# Side-chain replacements in a minibinder for a Methanogenium DUF1922 protein

The target is a DUF1922 domain-containing protein from Methanogenium.

Target sequence: MYIIVRCESCGTFTYIDRFQNWKLCPVCGETMQKSSVRKYLEVENHHDADAVVVELERYLHQNKRTDLTPDETRKLRAEYARRVSSDIH

Starting minibinder sequence: SGVEIELMRIRYRSGRPAVAFIVRVNGRVVNEAGVPVDDPEEKLREMIRLSDSEENKELLRLALERVKEYLSQ

The predicted pose of the binder on its target:
Amino acid sequence: MYIIVRCESCGTFTYIDRFQNWKLCPVCGETMQKSSVRKYLEVENHHDADAVVVELERYLHQNKRTDLTPDETRKLRAEYARRVSSDIH
Amino acid sequence: SGVEIELMRIRYRSGRPAVAFIVRVNGRVVNEAGVPVDDPEEKLREMIRLSDSEENKELLRLALERVKEYLSQ
Repeated sequence: MYIIVRCESCGTFTYIDRFQNWKLCPVCGETMQKSSVRKYLEVENHHDADAVVVELERYLHQNKRTDLTPDETRKLRAEYARRVSSDIH
Repeated sequence: SGVEIELMRIRYRSGRPAVAFIVRVNGRVVNEAGVPVDDPEEKLREMIRLSDSEENKELLRLALERVKEYLSQ
């Protein structure tokens, strides 16, 4: 289980394992605390985490946006939940 | 208890030198963090204050001692 987060120092999206308390930002080297960082989405595995980070960065870039609104965050969570449900055998 | 701490020199994006430390408990990464070489104690003591559990605080205290030893060669 991974949590999609955003570095408070440089703004890059990344993810942290649910068992980690501290995450080193892979872009700027600043340290994030899991308990205080804004959480966007929980995903089941690191492949999903990698894909979601790319999708978020692409979406924001294409729409000339700097962040998601609360409504967009809820839609992201709902969309992922539907994807997981449809993939269950 | 199988606590392992790995240390390495890194740089912030600014070029400022830092020490990264990875703390594993029974093979699972529980902390991945970095502190500046020029003042590692201030940053680690802040992380200790912010930690919610005594177990995590103790792991960070061990990391502080390992970073100090690492930098002293």

All structures and binding outcomes described here are computed predictions, and none comes from an experiment.

## N31R

With N31R, the binder is predicted to bind far less tightly than the starting sequence, which remains the working design. The binder's N31, in its third strand, packs against target W22, whereas the mutant has no reliably modelled complex. The long, positively charged arginine may be hard to accommodate beside the indole ring.

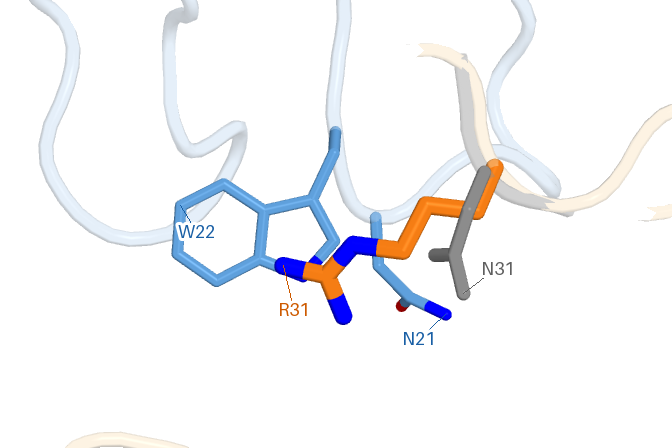
N31R overlaid on the earlier design's pose near target N21 and W22, with the old side chain gray, the new one orange and target residues blue. These views use one predicted model apiece and draw its polar contacts as dashes; the text counts only contacts that most of the models share.

## D39N, L50M and L62M

Together, D39N, L50M and L62M are predicted to be unfavorable for binding and are not retained. In the binder's first helix, L50 packs against target W22 and hydrogen-bonds through its backbone to target Q33. Methionine preserves both interactions and adds packing against Q33, while binder positions 39 and 62 make no lasting target contact before or after. The contacts do not explain the decline.

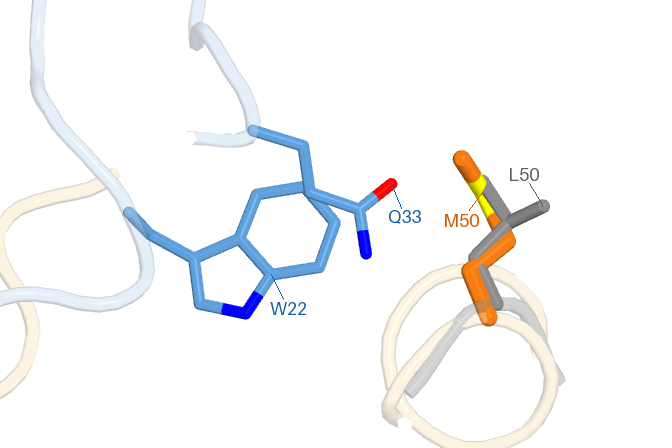
L50M beside target W22 and Q33.

## L50Y

L50Y likely disfavors complex formation in the model, so leucine stays. Tyrosine keeps the backbone hydrogen bond to target Q33 but loses the packing against target W22. Its rigid ring presumably cannot settle against the tryptophan as leucine does.

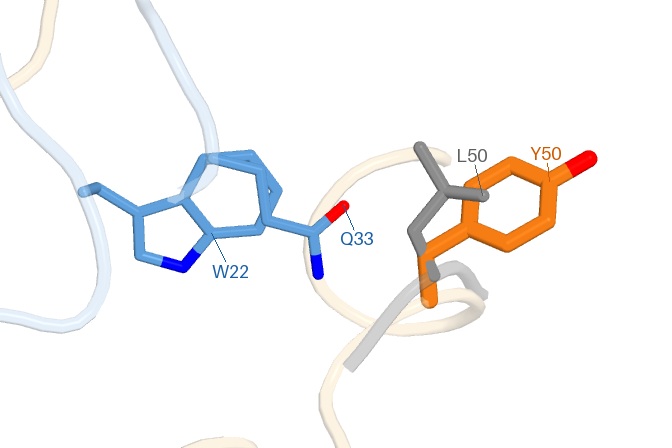
L50Y with target W22 and Q33.

## A33Y

Relative to the working design, A33Y is predicted to bind much worse and is discarded. The binder's A33 lies in the third strand against target T31, and with tyrosine there the model finds no convincing arrangement of the two proteins. A site that suits a methyl group may have no room for a ring.

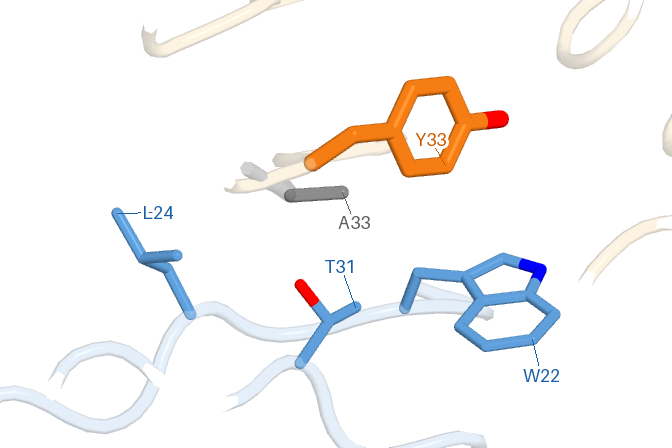
A33Y among target W22, L24 and T31.

## A33V

With A33V, the binder again appears far weaker in the prediction, and alanine is kept. The packing against target T31 gives way to an uncertain complex. Valine is modest in size and normally well suited to strands, so the result suggests that even a little extra bulk is too much here.

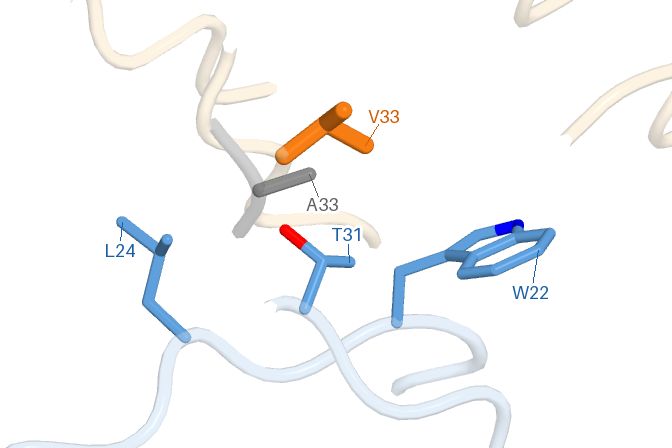
A33V among target W22, L24 and T31.

## R13K, A33M and L60F

The combination of R13K, A33M and L60F is computed to be strongly unfavorable and is dropped. In the working design, loop residue R13 packs on target C28 and shares a backbone hydrogen bond with it, A33 meets target T31, and L60 in the second helix touches target W22. The mutant cannot be placed with confidence. Crowding at binder position 33 is a plausible cause, but the replacements are not separated.

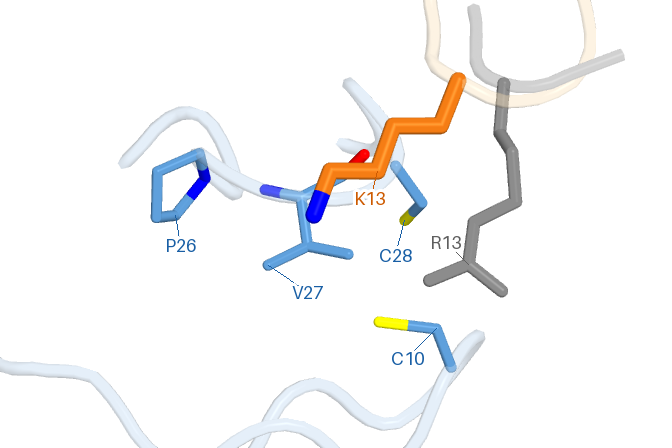
R13K overlaid on the earlier pose near target C10, P26, V27 and C28.

## R28F, A33H and S51H

R28F, A33H and S51H together likely disfavor complex formation by a wide predicted margin, and none is adopted. Beforehand, the binder's R28 packs against target F19, A33 rests on target T31, and loop residue S51 grazes target W22 and Q33. No dependable complex emerges afterward. Position 33 is again enlarged, so this mutant says little about the other two sites.

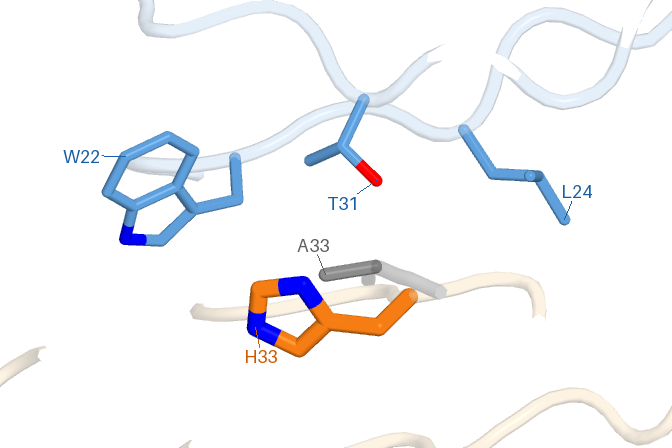
A33H with target W22, L24 and T31.

## I10A

Compared with the working design, I10A is expected to bind much worse, so isoleucine stays. The binder's I10 reaches from the first strand to target L24, and the alanine mutant has no well-defined binding mode. Shortening the side chain probably removes useful hydrophobic packing against that leucine.

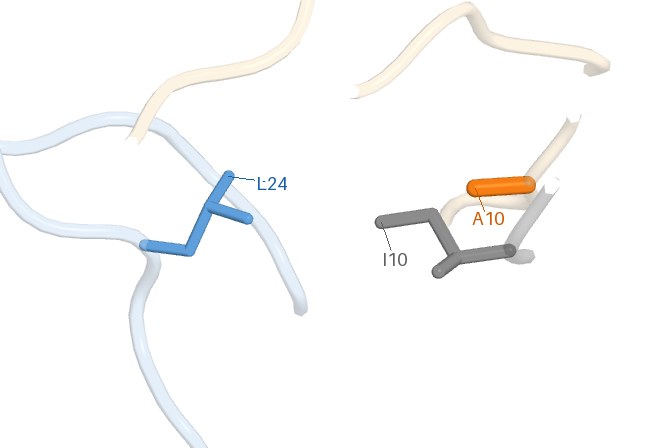
I10A opposite target L24.

## V29Y, M47I and S51V

With V29Y, M47I and S51V, predicted binding is far weaker, and the set is rejected. The binder's V29, in the third strand, packs on target Q20, while M47 in the first helix packs on target W22, and S51 lies at the edge of that same residue. The mutant's placement is unresolved. Added bulk or branching could be responsible, but no single replacement can be blamed.

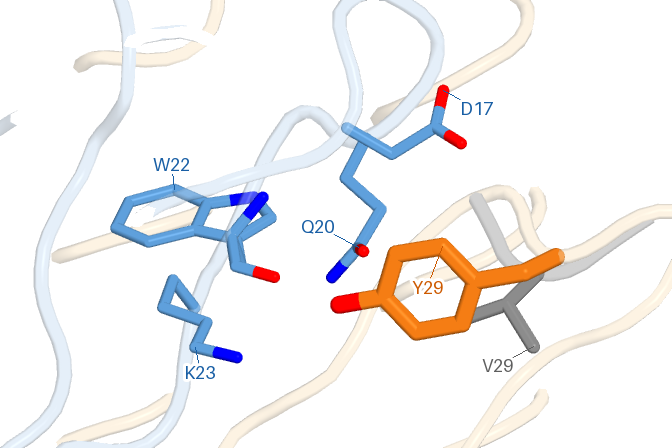
V29Y overlaid on the earlier pose near target D17, Q20, W22 and K23.

## R28Q, M47Y and N56Y

R28Q, M47Y and N56Y are jointly very unfavorable in the prediction and are not carried forward. The original residues touch target F19, W22 and N21, respectively, but the mutant yields no trustworthy complex. The new tyrosines, one on each binder helix, may crowd the region around target N21 and W22, although the lost arginine could also matter.

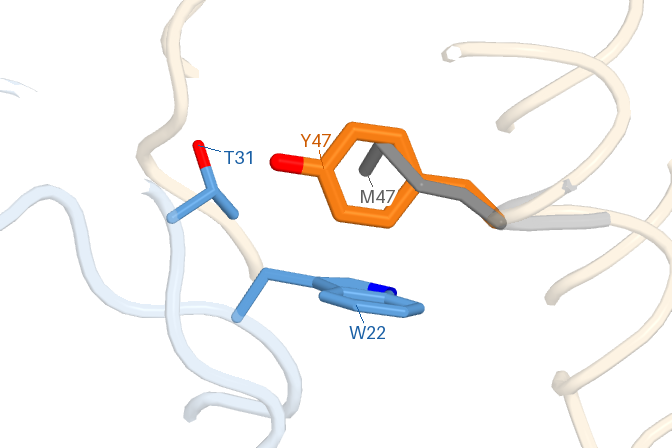
M47Y overlaid on the earlier pose beside target W22 and T31.

## R13L, E32K and D52L

R13L, E32K and D52L likely disfavor complex formation severely, according to the model, and are set aside. The binder's E32 pairs its backbone with target W22, K23 and L24, packs on L24 and forms a salt bridge with K23. Binder R13 contacts target C28, while D52 has no steady partner on the target.

The mutant has no credible bound arrangement. Lysine at position 32 would turn attraction to target K23 into repulsion, a reasonable explanation that this combination cannot confirm.

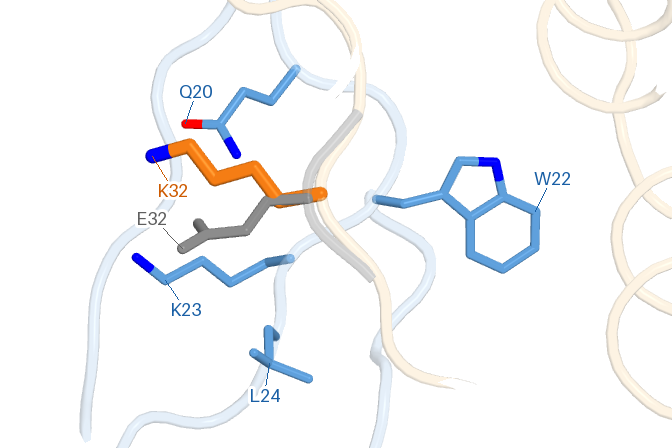
E32K overlaid on the earlier pose near target Q20, W22, K23 and L24.

## V29I

Against the working design, V29I is predicted to bind about equally well, and valine remains. Isoleucine packs on target Q20 as valine does, and elsewhere the binder's N56 gains a hydrogen bond to target N21. The site seems to tolerate a slightly larger branched side chain without profiting from it.

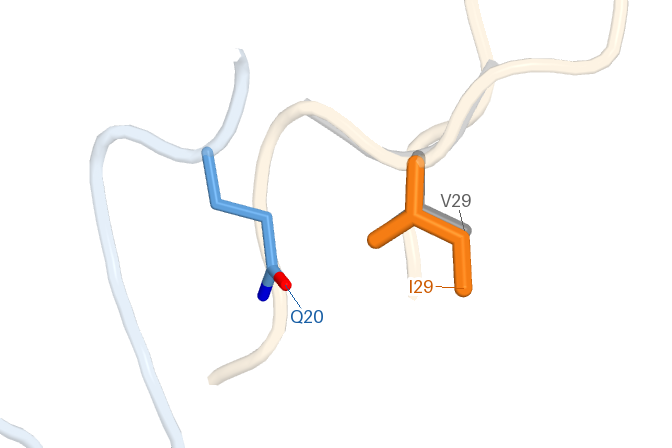
V29I against target Q20.

## G34V

With G34V, the binder is computed to bind far less tightly, so glycine is kept. The backbone of G34, in the binder's third strand, hydrogen-bonds to target T31, whereas the valine mutant gives no reliable complex. Having no side chain may be what lets this part of the strand approach the target so closely.

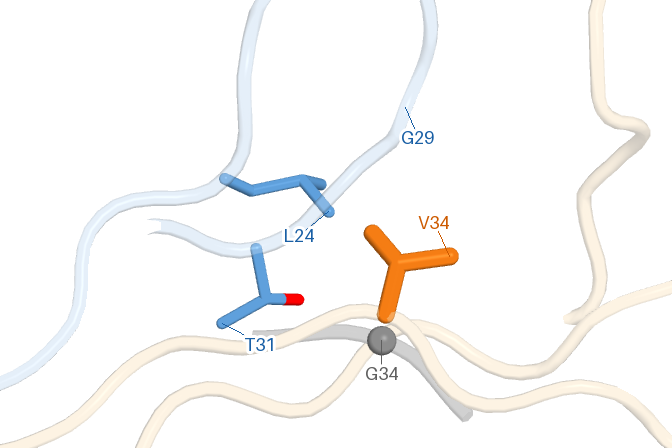
G34V overlaid on the earlier pose near target L24, G29 and T31.

## N31I

N31I is predicted to be favorable for binding and becomes the working design. Isoleucine packs against target W22, as asparagine did, while the binder's N56 loses its packing on target N21. A branched hydrocarbon is chemically reasonable in a strand beside an indole ring, but the contacts alone do not account for the gain.

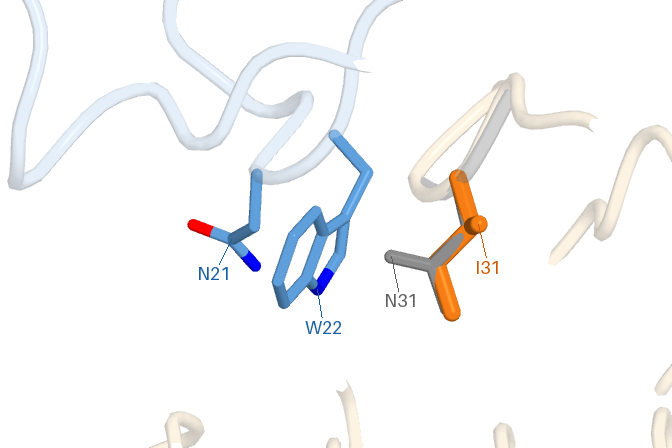
N31I beside target N21 and W22.

## S51M

S51M likely disfavors complex formation strongly in the model, and the N31I design stands. Serine in this binder loop only brushes target W22 and Q33, yet methionine leaves the complex undefined. A lightly contacting residue need not have spare room around it, and the longer chain may obstruct the target or disturb the loop.

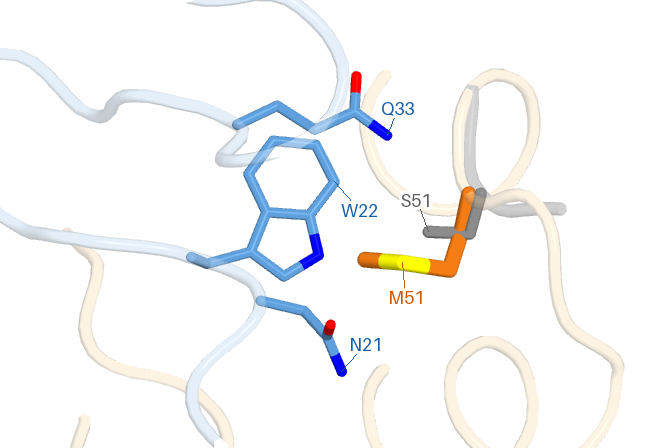
S51M overlaid on the earlier pose near target N21, W22 and Q33.

## I31D

Measured against the working design in the model, I31D binds about as well, and isoleucine is retained. Aspartate still packs on target W22, and the binder's L50 gains packing on that ring, a contact also seen in the starting design. Since a charged residue matches isoleucine, hydrophobicity alone cannot explain the preferences here. Compactness may explain why both outperform arginine, but not their advantage over asparagine.

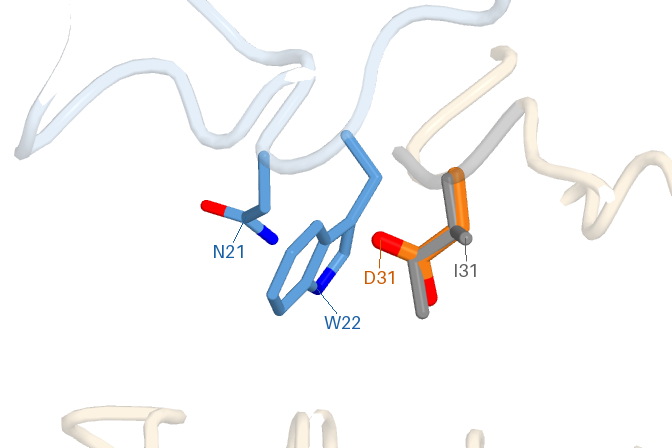
I31D beside target N21 and W22.

## I10M, R11E and V30R

With I10M, R11E and V30R, the binder is predicted to bind more tightly, and all three join I31 in the working design. Methionine keeps the packing on target L24 and extends it to target G29. In the third strand, R30 preserves valine's backbone pairing with target N21 and adds a hydrogen bond to the backbone of target F19. Binder position 11 has no steady target contact with either residue.

The longer reach of methionine and arginine offers a plausible explanation, though the credit belongs to the set as a whole.

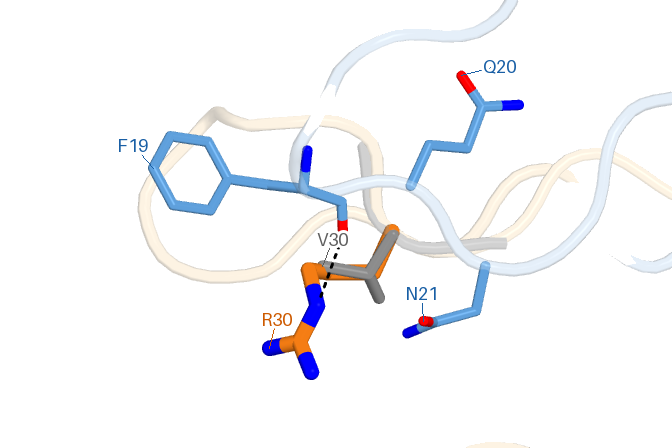
V30R with target F19, Q20 and N21.

## M10F, Y12S and L50N

M10F, Y12S and L50N together are computed to be unfavorable and are not kept. Phenylalanine maintains methionine's contacts with target L24 and G29. The binder's Y12, also in the first strand, packs on target G29 and E30, whereas serine only skims target C28. N50 retains the backbone hydrogen bond to target Q33 but no longer packs on target W22. Lost packing at binder positions 12 and 50 is the likelier cause, though neither change is isolated.

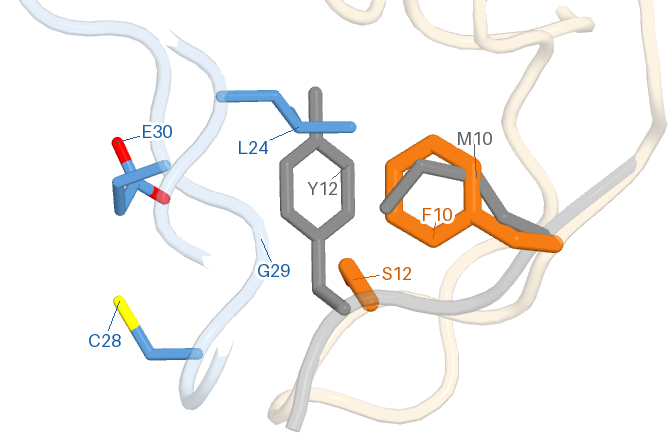
M10F and Y12S near target L24, C28, G29 and E30.

## V23I, R30V and I31N

V23I, R30V and I31N likely disfavor complex formation in the prediction, leaving the working design unchanged. Binder position 23, in the second strand, makes no steady target contact either way. V30 still pairs with the backbone of target N21 but lacks arginine's hydrogen bond to target F19, and N31 still packs on target W22. The decline is consistent with undoing earlier gains, without showing how much each reversal costs.

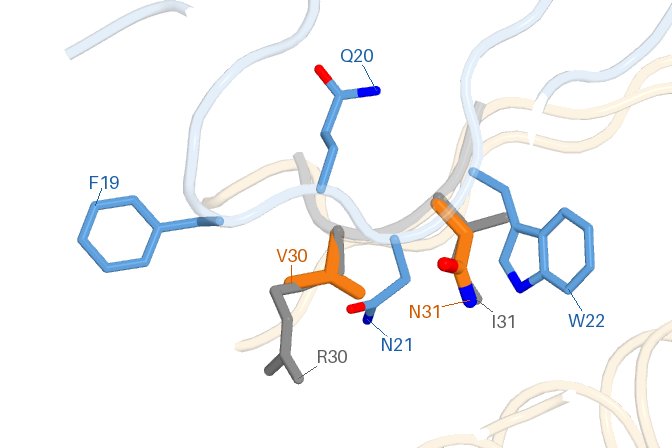
R30V and I31N near target F19, Q20, N21 and W22.

## What the target wants from a binder

The best design carries I10M, R11E, V30R and N31I. It is predicted to bind far better than the starting design, and its interface is modelled with confidence.

Final sequence: SGVEIELMRMEYRSGRPAVAFIVRVNGRVRIEAGVPVDDPEEKLREMIRLSDSEENKELLRLALERVKEYLSQ

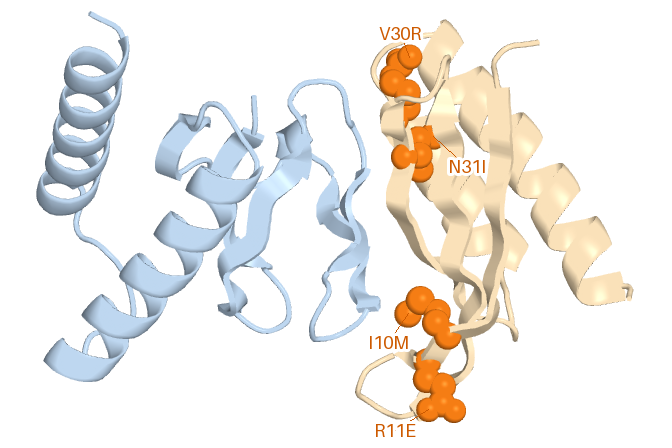
The final complex, with the target pale blue, the binder pale orange and side chains that differ from the start as orange spheres.

The predictions favor a binder whose third strand pairs with the target backbone from N21 to L24, through binder positions 30 and 32. The best design has arginine at 30, reaching the backbone of target F19, and glutamate at 32, forming a salt bridge with target K23 and a hydrogen bond with target Q20. Valine or isoleucine serves at binder position 29. Alanine at 33 and glycine at 34, both facing target T31, appear to need their small size.

Around target W22, the predictions favor isoleucine or aspartate at binder position 31, leucine at 50 and a small serine at 51, with M47 completing the packing. On the first strand, they favor a substantial hydrophobic residue at 10 against target L24. The best design also keeps Y12 against target G29 and E30, and R13 on target C28.

The clearest predicted liabilities are added bulk at binder positions 33, 34 and 51, arginine at 31, truncation at 10 and, less severely, tyrosine at 50. Charge reversal at 32 and a small residue at 12 also look risky, although both are seen only alongside other replacements.